# Designing a minibinder against PHLDA2

The target is pleckstrin homology-like domain family A member 2 (PHLDA2). Its site is mainly one face of a long helix, together with the edge of a neighbouring sheet. Nothing here is measured in a lab: both the structures and the effects of substitutions are computed.

Target sequence: MKSPDEVLREGELEKRSDSLFQLWKKKRGVLTSDRLSLFPASPRARPKELRFHSILKVDCVERTGKYVYFTIVTTDHKEIDFRCAGESCWNAAIALALIDFQNRRALQDFRSRQERTAPAALAAPAEAAEAAVAAAASEPSGPSPQPKPRTP

Starting binder, 89 residues: DRFEFAKYFAFSSLYNFYRQFDISESEYDKLVRIVRRAAESGNPEKIFDFLVKIFRYLISRPRSESKEILLRELAERQLDFLEEVLRQR

Co-folded model of the target and the binder:
Amino acid sequence: MKSPDEVLREGELEKRSDSLFQLWKKKRGVLTSDRLSLFPASPRARPKELRFHSILKVDCVERTGKYVYFTIVTTDHKEIDFRCAGESCWNAAIALALIDFQNRRALQDFRSRQERTAPAALAAPAEAAEAAVAAAASEPSGPSPQPKPRTP
Amino acid sequence: DRFEFAKYFAFSSLYNFYRQFDISESEYDKLVRIVRRAAESGNPEKIFDFLVKIFRYLISRPRSESKEILLRELAERQLDFLEEVLRQR
């Protein structure tokens, strides 16, 4: 098992600015097993930390010849837009680390459920990701599946 | 229930392989059709058996690019997760 401090990926990506002009700003990303840290190029700008506990999903929005555009959606439904060079694979690396984090939470929650009925709102990341993925990724034909049965 | 989990886990895994890790659209469509056919049986074990085969196939693929390496890693972690879930019996 990798330690929580092990750097899984480090390099450049761009984050859309929250400012009025919504410019793309270069960041040095550092990815670990539980977070993505974003260090600005400007010394006067503050670093930002996105903990996987607070991330719902990563959506790949668009691929062009130069950039992959993706959005990190937080558990409070804030959307943070990114782009990266296609060969950097930032979207895939973040998704992998997030899925791994969510799987670990799911197994822990599963054990708690065997002792008592677990709250559905804190459903394992697979269950929460299932609903969000199905809603976002369903074929355009017909309604999204509702795979939300109570576990017997 | 076990069947609903099997369906959800299968389709969400395939979707991530496609959208985040760039398996081809034709490969994605083929895998989705196979999972749908397995699901028609109503037997979650057929879905799980196929998922193990998919993950092992993805683990064994030759790789030359970073996305392909990450896809193998995802398949490894999804296989480990599935095996742990199945062991919880």

At the outset, the binder's first and fourth helices make the contacts. Binder Phe21, Leu70 and Leu74 cover a nonpolar patch formed by target Ala92, Ala95, Leu96 and Ile99, while binder Phe81 lies farther along the same target helix. Each mutant is compared with the template, meaning the best design so far.

## 1. Y15F

Could Y15F cost the binder some of its grip on the target? Yes, the predicted grip loosens greatly. Tyr15, in the binder's first helix, rests against target Val133. Phenylalanine keeps the ring and drops only the hydroxyl, yet the mutant finds no reliable placement. The old contact does not explain so large an effect.

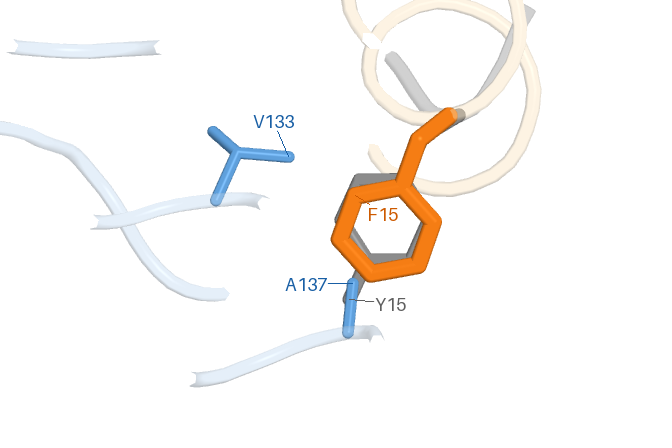
Y15F laid onto the template's pose near target Val133 and Ala137, with the old side chain gray, the new one orange and target residues blue. Dashes in these pictures mark polar contacts in a single prediction; only those that persist from model to model count as bonds in the text.

## 2. S66K + F81N

What is the best estimate for S66K + F81N: stronger, weaker or preserved binding? Much weaker, by this estimate, with no dependable docking. Both positions lie in the binder's fourth helix. Ser66 has no lasting partner, whereas Phe81 covers target Asn103 and Leu107. Small, polar asparagine plausibly cannot replace that ring, although the lysine may share the blame.

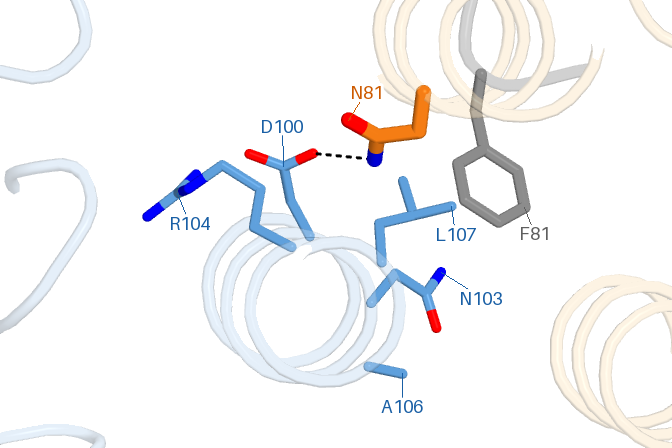
F81N beside target Asn103, Ala106 and Leu107.

## 3. R19N + S66E

Is binding diminished in the R19N + S66E mutant? No, it is predicted to be enhanced. In the binder's first helix, Arg19 only grazes target Cys60. Asn19 sits against that residue and hydrogen-bonds to its backbone, while its own backbone bonds to target Arg63. Glu66, unlike the serine, forms a salt bridge with target Arg9 and touches Cys89.

The binder shifts, and its Gln20 gains a hydrogen bond to target Asn91. Trading a positive charge for a negative one probably suits this arginine-bearing region, but neither substitution can be credited alone. This mutant becomes the template.

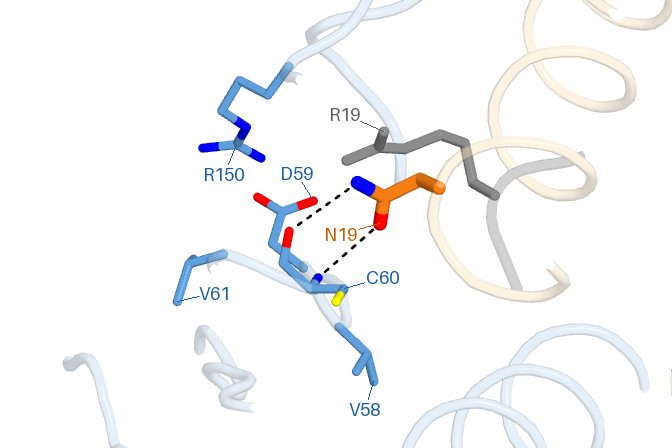
R19N beside target Val58, Asp59, Cys60 and Val61.

## 4. Y15E + Q88E

Does Y15E + Q88E damage the interface? Yes, predicted binding suffers. Binder Tyr15 now leans on target Pro149, and glutamate keeps no stable contact there. Near the binder's far end, Glu88 settles against target Phe110, which Gln88 only brushes. Binder Arg77 also loses its packing against target Asp100. Losing the tyrosine may be the cost, but the pair cannot establish that.

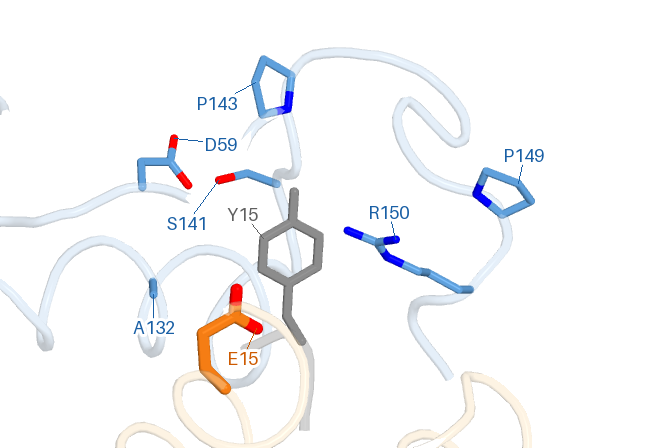
Y15E with target Asp59, Pro143, Pro149 and Arg150.

## 5. Y18F + Y28F

How does Y18F + Y28F alter the way the binder recognises the target? Predicted recognition worsens. Tyr18, in the first helix, just reaches target Arg63, and Tyr28, in the second, has no regular partner. Neither phenylalanine engages the target, and binder Phe21 slips off target Ala95. One or both hydroxyls may help shape the binder itself.

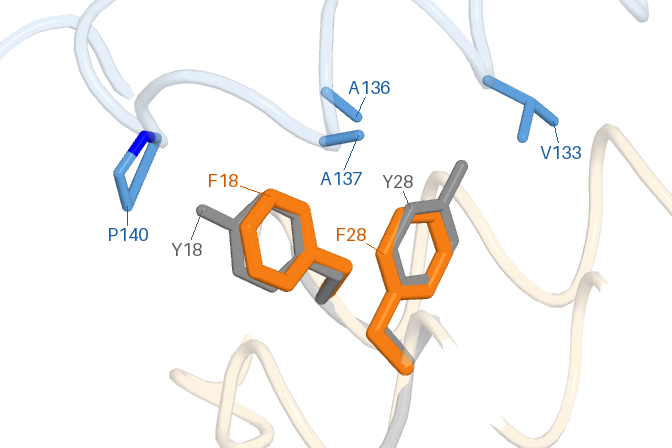
Y18F + Y28F, with the old binder laid onto the new pose, near target Val133, Ala136, Ala137 and Pro140.

## 6. L74A

Does binding survive L74A intact? Yes, and it is predicted to improve greatly. Leu74, in the binder's fourth helix, presses on target Leu96 and Ile99, while alanine hardly reaches Leu96. As the binder resettles, however, its Phe21 gains target Ile99, its Gln20 packs against Val58, and its Leu70 meets Cys89.

The leucine may have been a wedge holding its neighbours away, so that a smaller side chain allows a closer fit. The template now carries R19N + S66E + L74A.

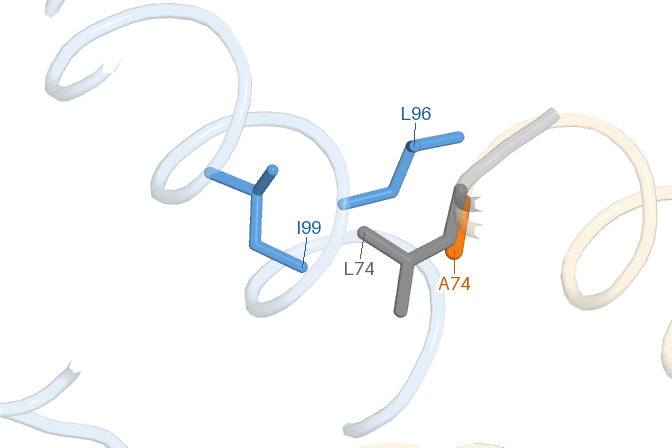
L74A beside target Leu96 and Ile99, with the old binder laid onto the new pose.

## 7. E65P

Could E65P loosen the binder's hold? Yes, the modelled hold is far looser. Neither residue makes a lasting target contact from this loop, but the binder moves and its Tyr8 leaves target Glu130. Proline restricts the backbone and might disturb the approach to the fourth helix, right beside binder Glu66.

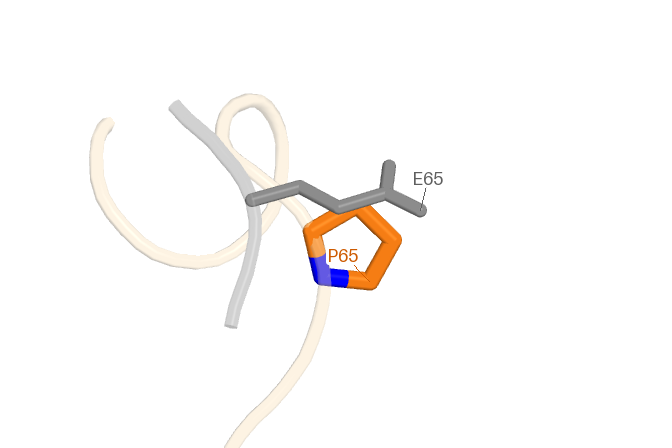
E65P, with no target residue close enough to be drawn.

## 8. Q88E

Would you expect Q88E to strengthen, weaken or preserve binding? It roughly preserves it, by this estimate. Binder Gln88 has no consistent partner in this template, and glutamate adds a contact with target Phe110 to no clear benefit. That points toward Y15E as the cause of the loss in mutant 4, though the template has since changed. Gln88 stays.

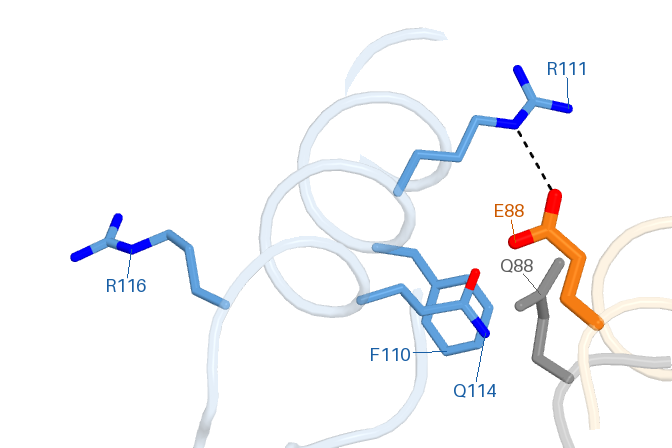
Q88E near target Phe110, Arg111, Gln114 and Arg116.

## 9. D22Y + E66D

Is binding diminished by D22Y + E66D? Yes, sharply, in the prediction. In the template, binder loop residue Asp22 pairs with target Arg63, and Glu66 with Arg9. Tyr22 finds no partner, while the shorter Asp66 switches to Arg63. The salt bridge from binder Glu84 to target Arg111 also disappears. Placement of the acids seems to matter, though the two effects cannot be separated.

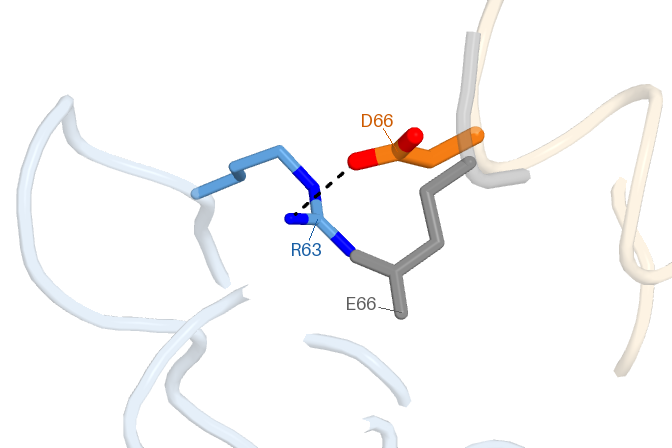
E66D beside target Arg63, with the old binder laid onto the new pose.

## 10. D1S

Can you tell whether D1S harms the interface? Predicted binding holds at about the same level. Neither aspartate nor serine at the binder's N-terminus keeps in touch with the target, and binder Tyr8 merely exchanges target Glu130 for Ala128. The template is unchanged.

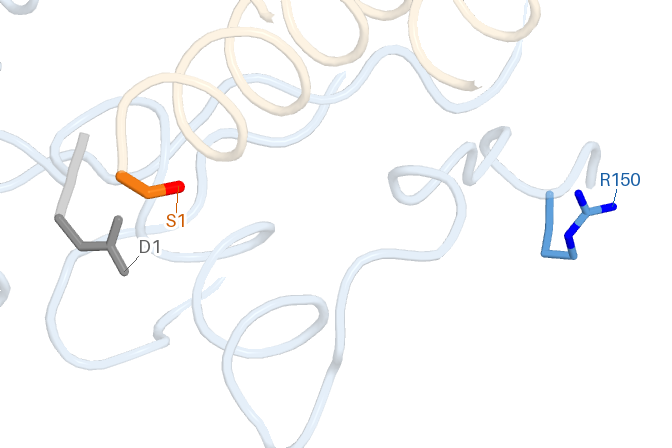
D1S near target Arg150.

## 11. S13A + Q78T

What does S13A + Q78T do to recognition? Predicted recognition is about the same, although the binder docks differently. Position 13, in its first helix, stays out of the interface. In its fourth helix, Thr78 hydrogen-bonds to target Asn103 as Gln78 does, suggesting that either polar side chain serves. Neither substitution is kept.

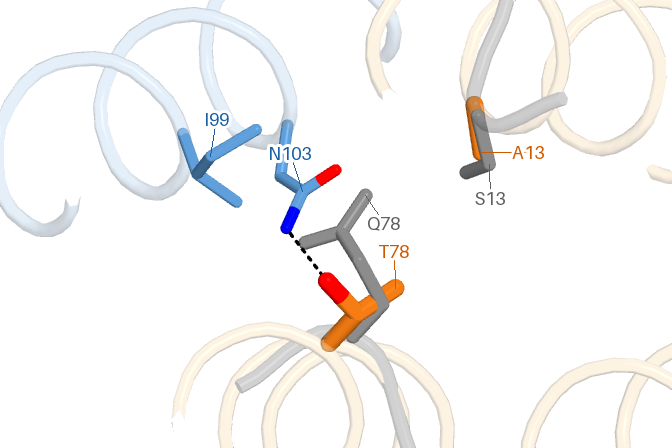
S13A + Q78T, with the old binder laid onto the new pose, near target Ile99 and Asn103.

## 12. F5N

Does binding come through F5N intact? No, it is predicted to weaken severely. Neither residue at this first-helix position holds onto the target. Even so, the binder loses its Asp22 salt bridge to target Arg63, along with contacts to Cys89 and Glu130. The ring may support the binder's own packing, which would make the damage indirect.

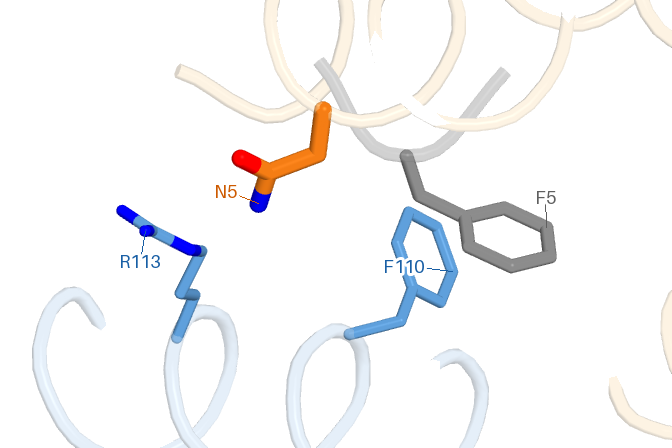
F5N near target Phe110 and Arg113, with the old binder laid onto the new pose.

## 13. Y18L

Might Y18L cost the binder some grip? Yes, a great deal of its predicted grip, and no trustworthy docking remains. Binder Tyr18 only skims target Arg63, too little to explain this. Both leucine here and phenylalanine in the earlier pair fare worse, hinting at a structural role for tyrosine itself.

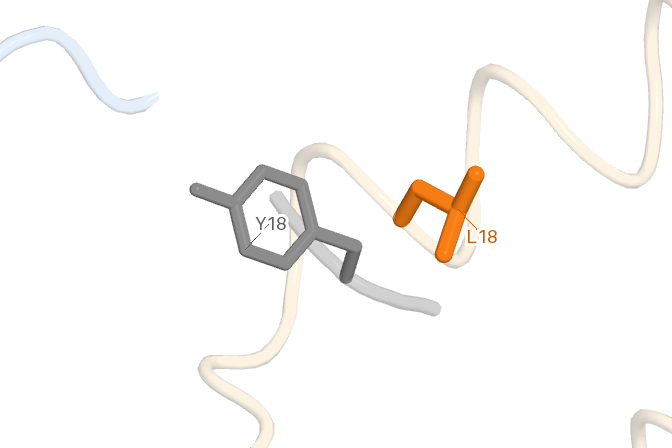
Y18L laid onto the template's pose, with no target residue close enough to be drawn.

## 14. F81V

Is F81V likely to strengthen, weaken or preserve binding? It weakens it greatly, by this estimate. Binder Phe81 spans target Asn103, Ala106 and Leu107, but valine reaches only Asn103. Contacts with target Cys89, Asn91 and Glu130 go too. Since valine is also nonpolar, the position appears to need a broad side chain, consistent with the earlier mutant containing F81N.

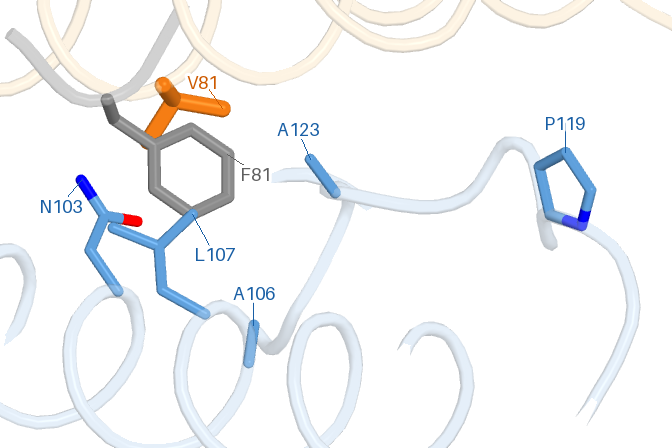
F81V beside target Asn103, Ala106 and Leu107.

## 15. F21N

Does the F21N mutant show diminished binding? Yes, predicted binding falls steeply. From the binder's first helix, Phe21 lies across target Ala92, Ala95, Leu96 and Ile99. With asparagine, no convincing complex forms. This nonpolar patch offers an amide few hydrogen-bonding partners, so burying one there is probably costly.

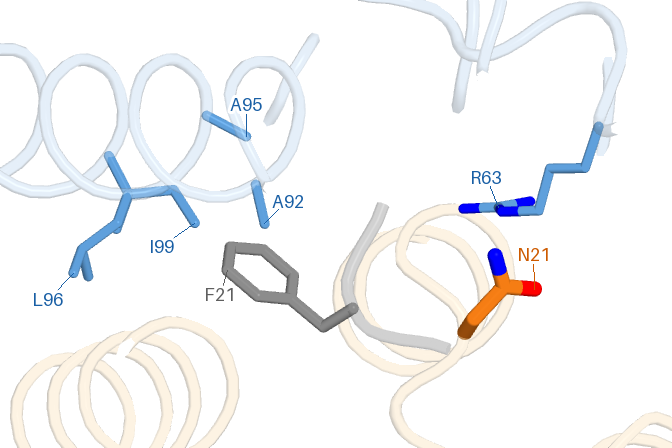
F21N laid onto the template's pose beside target Ala92, Ala95, Leu96 and Ile99.

## 16. E66Y

Would E66Y damage the interface? Yes, predicted binding suffers badly. The salt bridge from binder Glu66 to target Arg9 is lost. The binder docks in another way, with Tyr66 against target Arg63 and Asn91 and hydrogen-bonded to the latter. These contacts apparently cannot replace a well-placed negative charge.

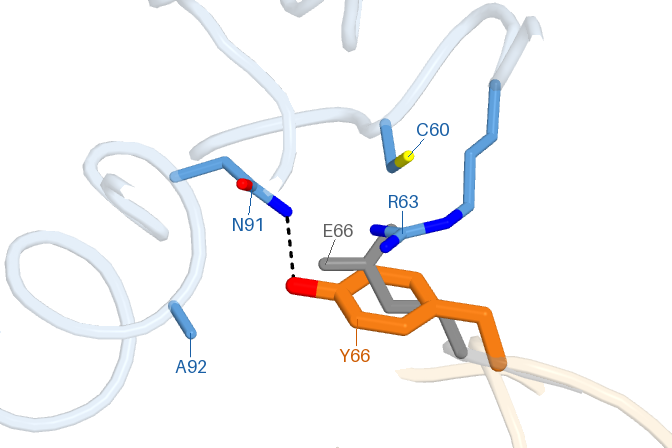
E66Y among target Cys60, Arg63, Asn91 and Ala92, with the old binder laid onto the new pose.

## 17. F21V + Q78G

How does F21V + Q78G change recognition? Predicted recognition becomes far worse, with no credible binding arrangement. Valine is probably too small to cover the target patch beneath binder Phe21. Glycine removes the side chain that bonds to target Asn103 and may also destabilise the binder's fourth helix. Either substitution could be responsible.

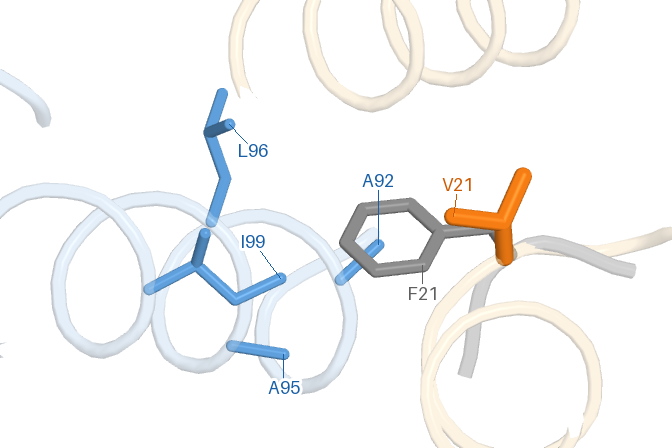
F21V laid onto the template's pose beside target Ala92, Ala95, Leu96 and Ile99.

## What the target wants

The best design overall is mutant 6, carrying R19N + S66E + L74A. Its interface is modelled with confidence, and its predicted binding is far better than that of the starting binder.

Final sequence: DRFEFAKYFAFSSLYNFYNQFDISESEYDKLVRIVRRAAESGNPEKIFDFLVKIFRYLISRPRSEEKEILLREAAERQLDFLEEVLRQR

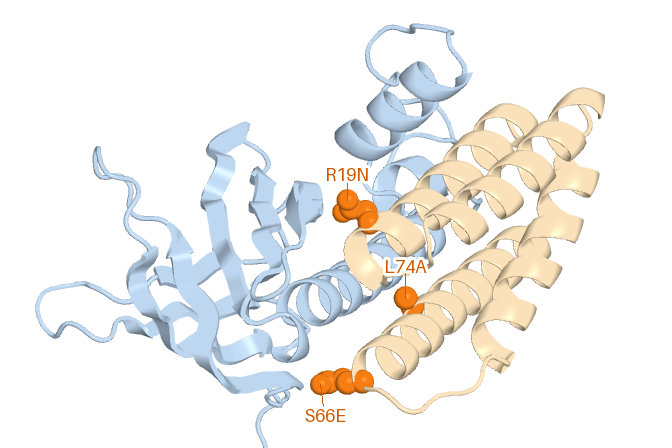
The whole final complex, with the target pale blue, the binder pale orange and the side chains that differ from the start as orange spheres.

The predictions favor large aromatic side chains at binder positions 21 and 81, the first over target Ala92, Ala95, Leu96 and Ile99, the second over Asn103, Ala106 and Leu107. At binder position 74, they prefer a small alanine, which seems to let its neighbours seat more closely.

Around this core, they favor polar groups with suitable reach. Binder Asn19 and Gln20 bond to the target's strand backbone at Cys60 and Val58, and glutamine or threonine at binder position 78 bonds to target Asn103. Binder Glu66, Asp22 and Glu84 meet target Arg9, Arg63 and Arg111 respectively, while binder Arg77 pairs with target Asp100.

The predictions argue against shrinking either aromatic anchor, giving up the glutamate at binder position 66, or putting proline just before it. They also favor keeping binder Phe5, Tyr15 and Tyr18, which appear to matter more than their target contacts suggest.